# Fitting a Minibinder to an Actinomycete Thioesterase

The surface covered on this Actinomycetes thioesterase combined an arginine-rich loop, exposed leucines and a stretch rich in glycine and proline. A helical, 92-residue minibinder lay across it.

Target sequence: MPVYDVTAPSGQEPPFTLVLLHHAGGSARGFAPLLPHLPRQWRVLGADLPGRLLDRARSRCRTAREAVDHLCGALRPELAGPYAVFGHSMGALLAFELVRRLEAEARGPCWLGVSAVPPPAGGGGAHAAAPAGWPAHRVLRYLHGLGGTPAGADRRTALAELVARTVRQDLEVVGSYRYVDGPPLRTALSVFGGEDDPLAPPHLLRRWSAYTRRPMGCHLFPGGHFYLFDHAEDVSARLVGACRTLLAGDRTAP

Starting binder: MTKEEKLKKEIKKLRELLEEVKELKRENRGKKKYYRQLFFIIAILENFIDILNDPENEKYREENGEDGEEQAKQIYEIVKEIVEKIKEKLKQ

A model of the two together, with the target as the first chain:
Amino acid sequence: MPVYDVTAPSGQEPPFTLVLLHHAGGSARGFAPLLPHLPRQWRVLGADLPGRLLDRARSRCRTAREAVDHLCGALRPELAGPYAVFGHSMGALLAFELVRRLEAEARGPCWLGVSAVPPPAGGGGAHAAAPAGWPAHRVLRYLHGLGGTPAGADRRTALAELVARTVRQDLEVVGSYRYVDGPPLRTALSVFGGEDDPLAPPHLLRRWSAYTRRPMGCHLFPGGHFYLFDHAEDVSARLVGACRTLLAGDRTAP
Amino acid sequence: MTKEEKLKKEIKKLRELLEEVKELKRENRGKKKYYRQLFFIIAILENFIDILNDPENEKYREENGEDGEEQAKQIYEIVKEIVEKIKEKLKQ
């Protein structure tokens, strides 16, 4: 399981941990554009879901429940101090459920960022995902239309088939998600999105305010579902700013 | 050379290709279309290298008669072909 870690400069206890949760078909390494714009003393963690790409030793997650169970198991031992969570698309839904669980254990983060996915709609599933039976080229064309893959990635190569399989598996996880009603989070929550995202238009993103007792706003950027690749510096600045504001209210903040 | 040494040699070649792609990305920062493609390739290569070095996947390959060296060679050839096509388009 690849873990993406940016070690704190002191080599002692890191002052703050940021957890990054990837979109369907992605990996924690996909957040690389954000990393140069994050404080160097922060520990940055990402965790890929198991059984993806060439990882044949581990069973994949088939449901959102299994994915959240895995993330809790992998991340809980790493979260001894103050931390934040940021999730994009599938990662935002999984982040929301992860934080609900960690809050119930009195171990919630100081901040949650959700990107490019509307909140759960009254007991319904997440966004309609590509059907599990789609052939690889259709899956890749769908992602290309959203701006997630470059042109030509939909060619019928061994790599394209492997990527498409991974995307299909992750979309099955998203499609299994069922929201169980509960109280709003106590965790401060910021919303991020692309102005032109057909999957998460701004008016739906604004509904996230009902899912937390501490809404911190909705940040919109030019672009679609994968706006963050083109706006990594600005996205990182908003993320860092929110965390620093919350840590400044805590007099032990670095 | 031992089986382990042969695999390590092929992984070293993948790391060299990874550095080549990182440099190509830095050189073409203003060409957003290709810049995103190069990020995608970098993420895939890093993931493949991690999986090839993963003890649990090594155990799986041994138990199932799979050849890590051959897998690494195939990944290299596929990714190198894609990178060369991107280089050609960047010249145009």

All structures and binding outcomes were computed, not measured. Each candidate was built from and compared with the current lead, initially the starting binder. Every substitution refers to the binder.

## 1. A43D

A43, in the binder's second helix, only grazed target R29. The prediction for A43D was no difference in binding. The aspartate hydrogen-bonded to target S27, perhaps just repaying the cost of shedding water from its charge.

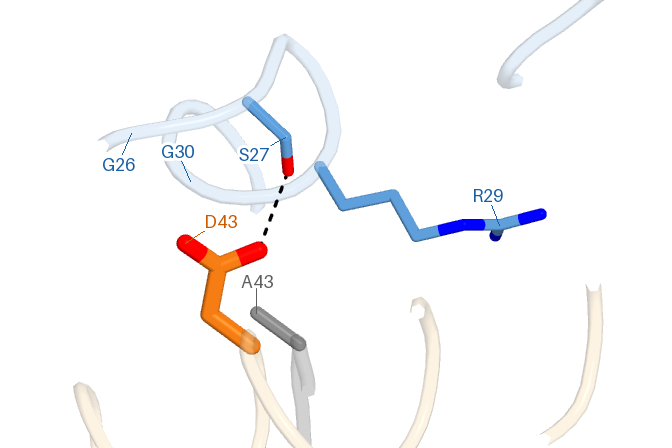
A43D near target S27 and R29, with the old side chain gray, the new one orange and target residues blue. Dashes in these pictures mark polar contacts in a single prediction; a bond that most other predictions lack is treated as absent in the text.

## 2. I51L and Y60K

Binder I51 rested against target L54 and D55, while Y60, in helix 3, hydrogen-bonded to target R56 and lay against it and A57. The candidate was predicted to be a looser binder than the current lead. Leucine kept both neighbors, but lysine lost the hydrogen bond and the A57 contact. Placing a positive charge beside arginine may have hurt, although neither substitution was tested alone.

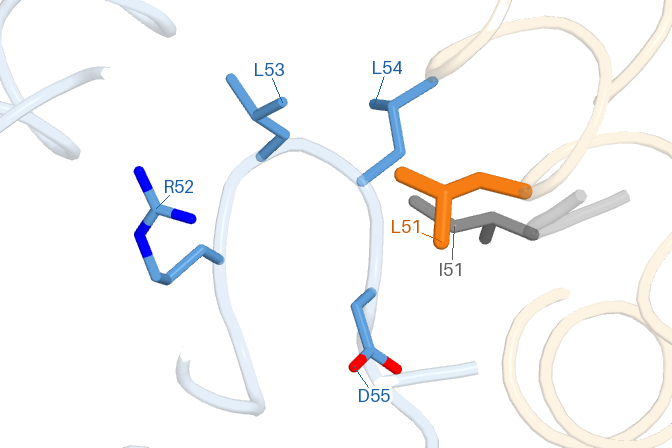
I51L beside target L53, L54 and D55.

## 3. R36V and F40W

In helix 2, binder R36 formed a salt bridge with target D230 and a hydrogen bond to the G147 backbone, and F40 touched target V163. Carrying both substitutions, the binder was predicted to bind like the current lead. Valine gave up both polar links, while tryptophan added target P150. A gain may have offset a loss.

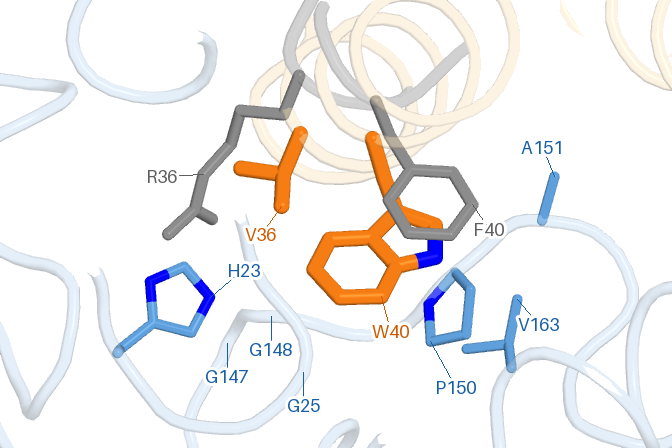
R36V and F40W near target G147, P150 and V163.

## 4. F40M

This candidate replaced only F40, the binder's contact with target V163. With F40M installed, the binder was expected to be equivalent. Methionine settled against target G148 instead, suggesting that an aromatic ring was not essential.

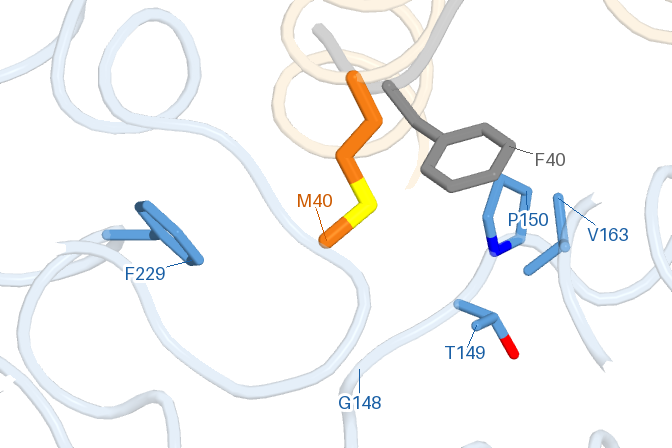
F40M among target G148, P150 and V163.

## 5. F40I and D54L

Binder F40 met target V163, and binder D54, in a loop, formed a salt bridge with target R58 while lying near the like-charged D55. The predicted result was far worse binding. Isoleucine shifted to target T149 and P150, and leucine traded the salt bridge for contact with target M1. Losing that charge pair was a plausible cause, but the branched isoleucine could also have contributed.

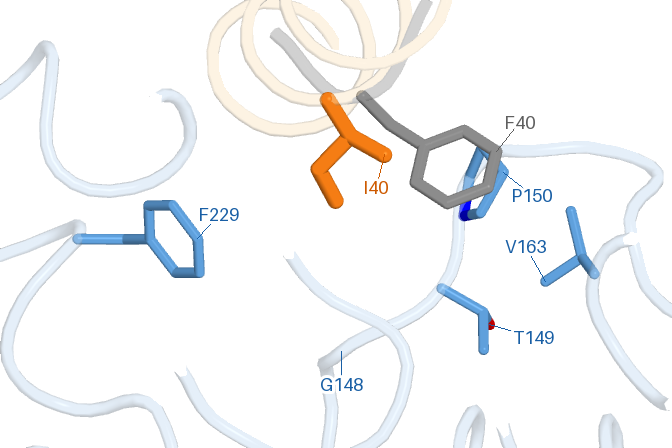
F40I near target T149, P150 and V163.

## 6. R36L

Here binder R36, the partner of target G147 and D230, was replaced alone. The R36L candidate was predicted to bind more loosely than the current lead. Leucine reached target F226 and F229, but this nonpolar contact apparently did not replace the polar links. Valine had lost them without a net penalty, though only in the company of F40W.

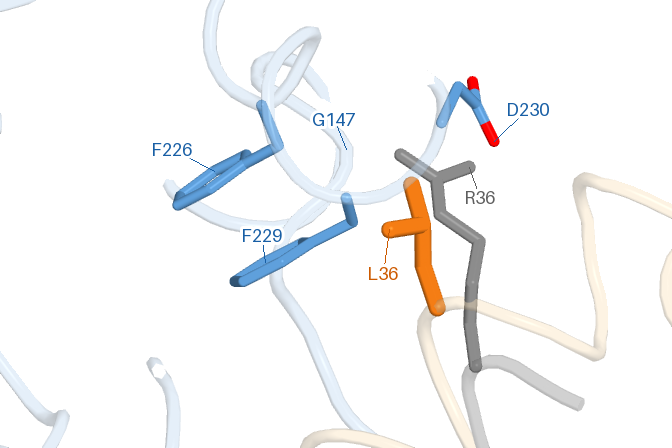
R36L near target G147, F226, F229 and D230.

## 7. F39N

Binder F39, in helix 2, leaned on target P33. Carrying F39N, the binder was predicted to bind better, and it became the current lead. Asparagine scarcely reached P33, while binder N47 gained a hydrogen bond to target S27. Removing the ring may have let the helix settle, but that bond had also appeared in candidate 2, so the contacts did not fully explain the gain.

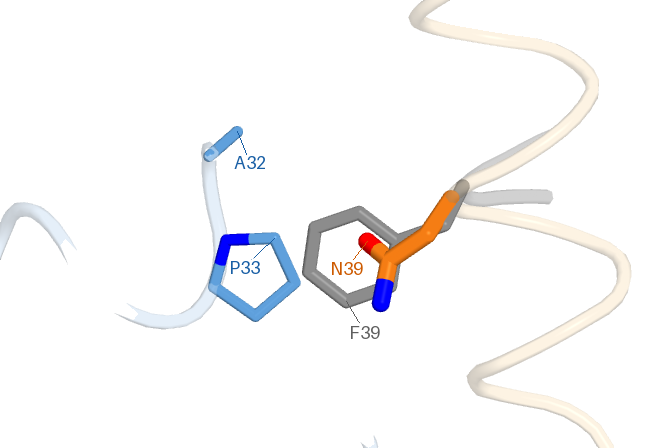
F39N beside target A32 and P33.

## 8. N47D and I82A

Binder N47 hydrogen-bonded to target S27 and touched L53, while I82, in helix 4, only brushed target L159. With both substitutions installed, the binder was predicted to be superior, and it became the current lead, retaining F39N.

Aspartate kept the S27 bond and added a salt bridge to target R29, despite the nearby negative charge of target D48. Alanine made contact with L159, and binder E81 and K85 reached target T157, as though the smaller side chain let helix 4 approach. Either substitution, or both, could have supplied the gain.

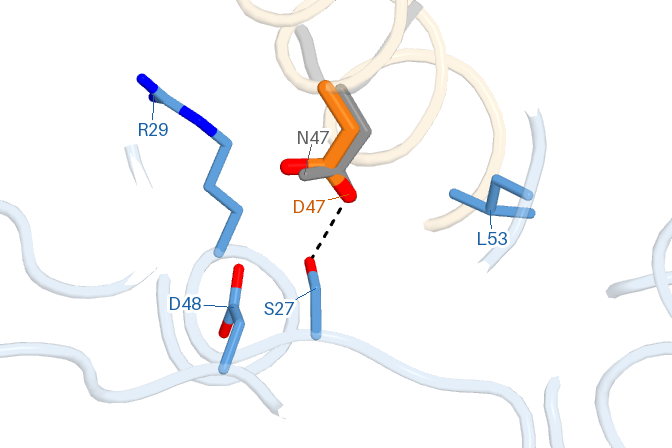
N47D among target S27, R29, D48 and L53.

## 9. E46L

Binder E46, in helix 2, lay along target R29 and formed a salt bridge with it. The prediction for E46L was no difference. Leucine preserved the nonpolar contact, and binder D47 and D50 probably sufficed to balance the arginine's charge.

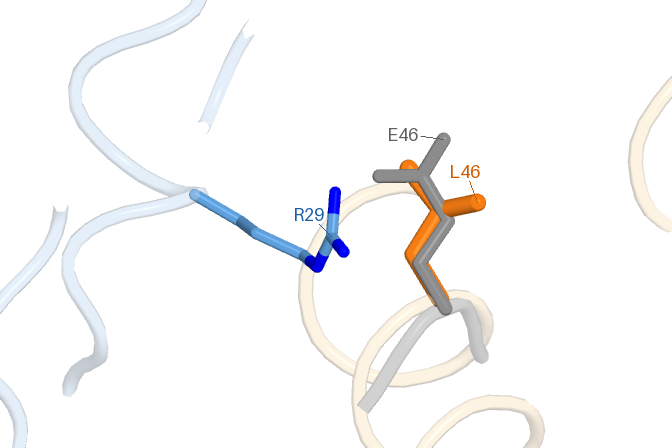
E46L beside target R29.

## 10. I44V

Binder I44, in helix 2, fitted against target L53 and L159. The I44V candidate was computed to be on par with the current lead. The shorter valine made only glancing contacts, but binder F40 reached L159 and D47 reached L53, possibly compensating.

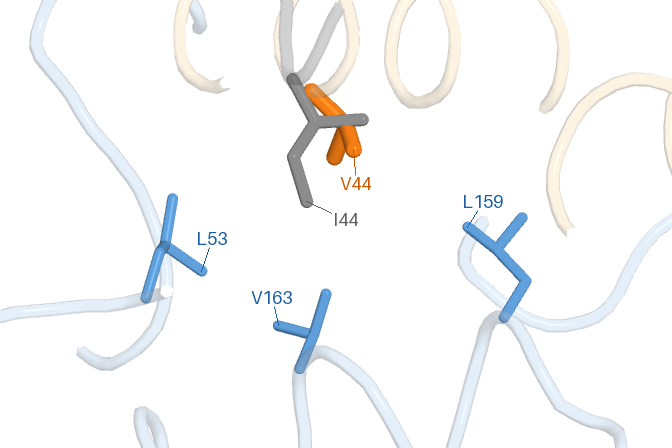
I44V near target L53, L159 and V163.

## 11. D47E and I75L

Binder D47 linked target S27 and R29, and I75, in helix 4, touched target L54. Carrying both substitutions, the binder was predicted to bind worse. Leucine retained L54, whereas glutamate lost both polar links and remained near target D48. The extra methylene probably misplaced the charge, although D47E was not tested alone.

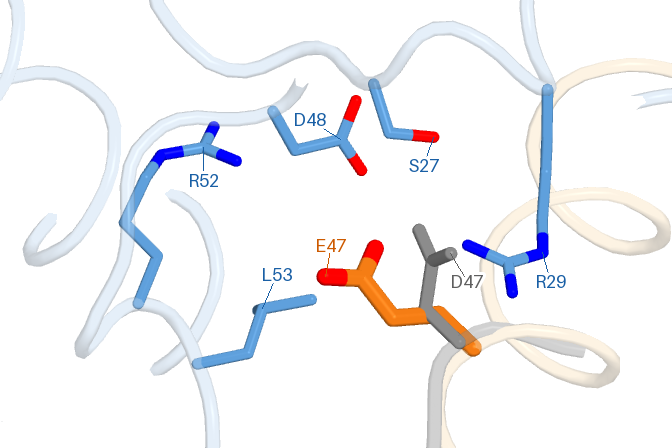
D47E among target S27, R29, D48 and L53.

## 12. Q37Y and F40H

In helix 2 of the current lead, Q37 touched target G147 and P150, and F40 covered target L146, G147, G148 and V163. With both replaced, the binder was expected to be equivalent. Tyrosine kept only G147, and histidine made little contact. A new salt bridge between binder K85 and target D154 may have offset these losses.

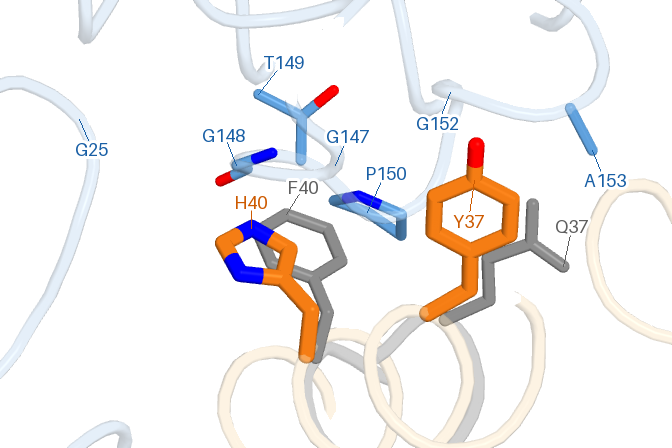
Q37Y and F40H near target G25, G147, G148 and P150.

## 13. E10G

Binder E10, in helix 1, had no lasting contact with the target. The prediction for E10G was unchanged binding. Glycine made no contact either, as expected away from the interface, though it generally makes helices less stable.

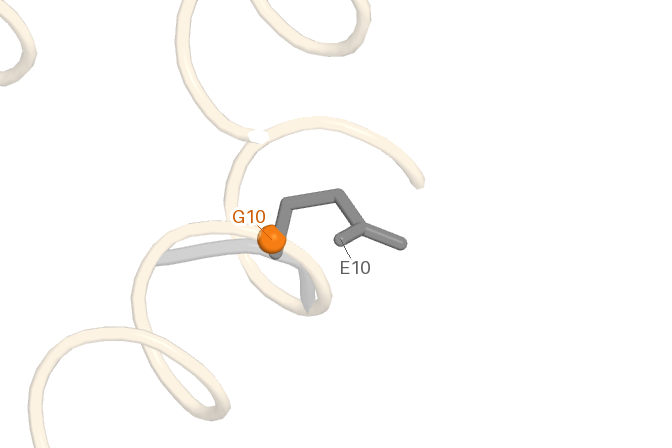
E10G, with no target residue close enough to be drawn.

## 14. E46P

This candidate replaced binder E46, which both touched target R29 and paired with its charge. The E46P candidate was expected to bind more loosely than the current lead. Proline still touched R29, but binder I44 lost target L159. Since leucine had been tolerated without the salt bridge, distortion of the helix by proline was the likelier cause.

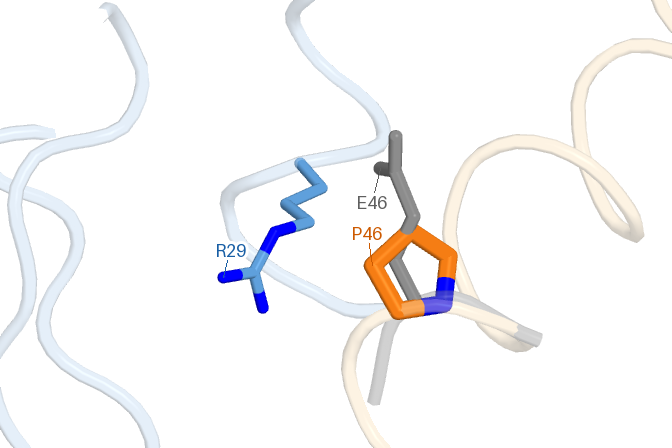
E46P beside target R29.

## 15. L7R and I51N

Binder L7, in helix 1, made no steady target contact, while I51 touched target M1, L54 and D55. Carrying both substitutions, the binder was predicted to bind like the current lead. Arginine stayed clear of the target. Asparagine remained against L54 and hydrogen-bonded to its backbone, perhaps making up for the lost nonpolar contacts.

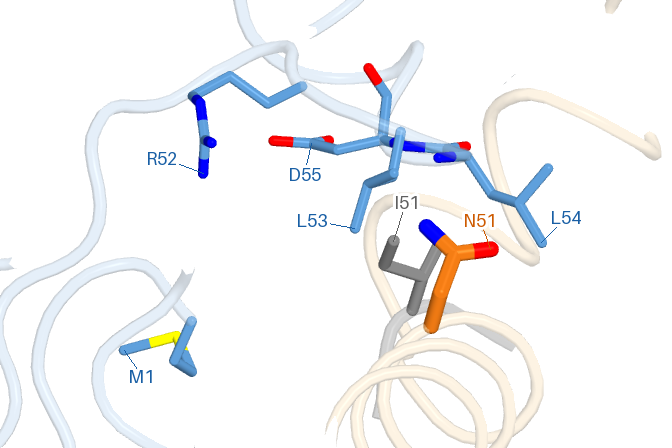
I51N near target M1, L54 and D55.

## 16. I51M and E56K

Binder I51 met target M1, L54 and D55, and binder E56, in helix 3, rested against target R58. With both replaced, the binder was predicted to be far inferior. Methionine kept L54 and D55, but lysine set a positive charge beside R58, and binder N57 lost its hydrogen bond to target D55. Repulsion was a likely explanation, though a role for I51M could not be excluded.

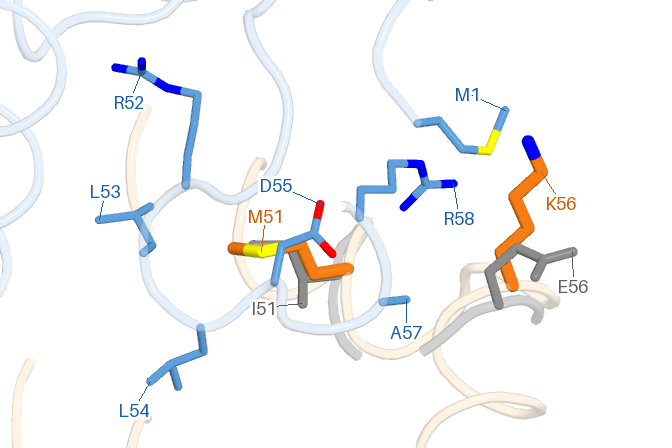
I51M and E56K near target L54, D55 and R58.

## 17. F48Y and E81Q

Binder F48, in helix 2, nestled among target L53, L54, L159 and L162, while E81 touched target T157 and hydrogen-bonded to the A158 backbone. The prediction was no difference. Tyrosine kept all its leucine neighbors except L159, and glutamine made no lasting contact. The ring apparently preserved enough of the hydrophobic fit.

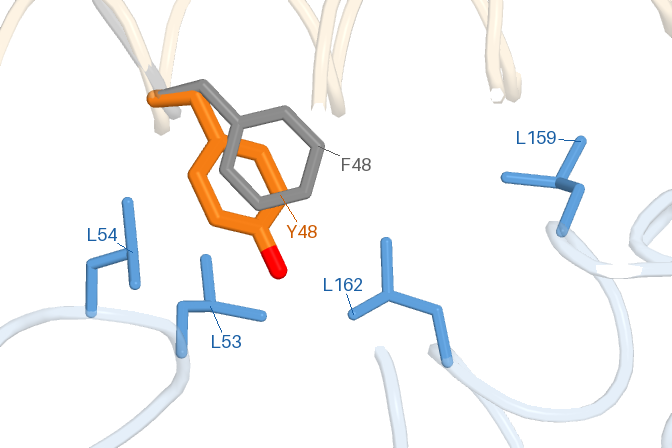
F48Y among target L53, L54, L159 and L162.

## What the target wants

The best design was candidate 8, which carried F39N, N47D and I82A. It was predicted to bind far better than the starting binder, with a confidently modelled interface.

Final binder: MTKEEKLKKEIKKLRELLEEVKELKRENRGKKKYYRQLNFIIAILEDFIDILNDPENEKYREENGEDGEEQAKQIYEIVKEAVEKIKEKLKQ

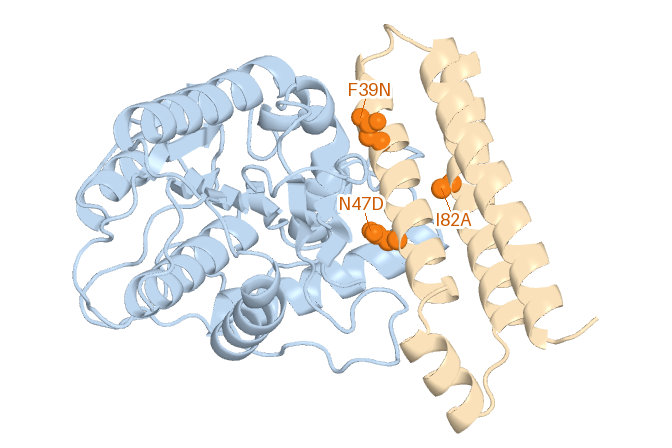
The whole final complex, with the target pale blue, the binder pale orange and side chains that differ from the start as orange spheres.

The predictions favored a hydrophobic center, with an aromatic ring at binder position 48 and aliphatic side chains at 44, 75 and 78 covering target L53, L54, L159 and L162. Around it, they favored complementary polar groups: binder R36 for target D230, the short D47 for target S27 and R29, and acidic or hydrogen-bonding residues at binder positions 54, 56, 57 and 60 for the target's D55–R58 loop. Asparagine was preferred to phenylalanine at binder position 39, and alanine at 82 accompanied the gain with D47. Binder positions 40, 43, 46 and 51 allowed some variety.

The predictions argued against proline within helix 2 and leucine at position 36. On the evidence of paired substitutions only, they also discouraged lengthening binder D47, removing the charge of binder D54, and placing lysine opposite the target's arginines.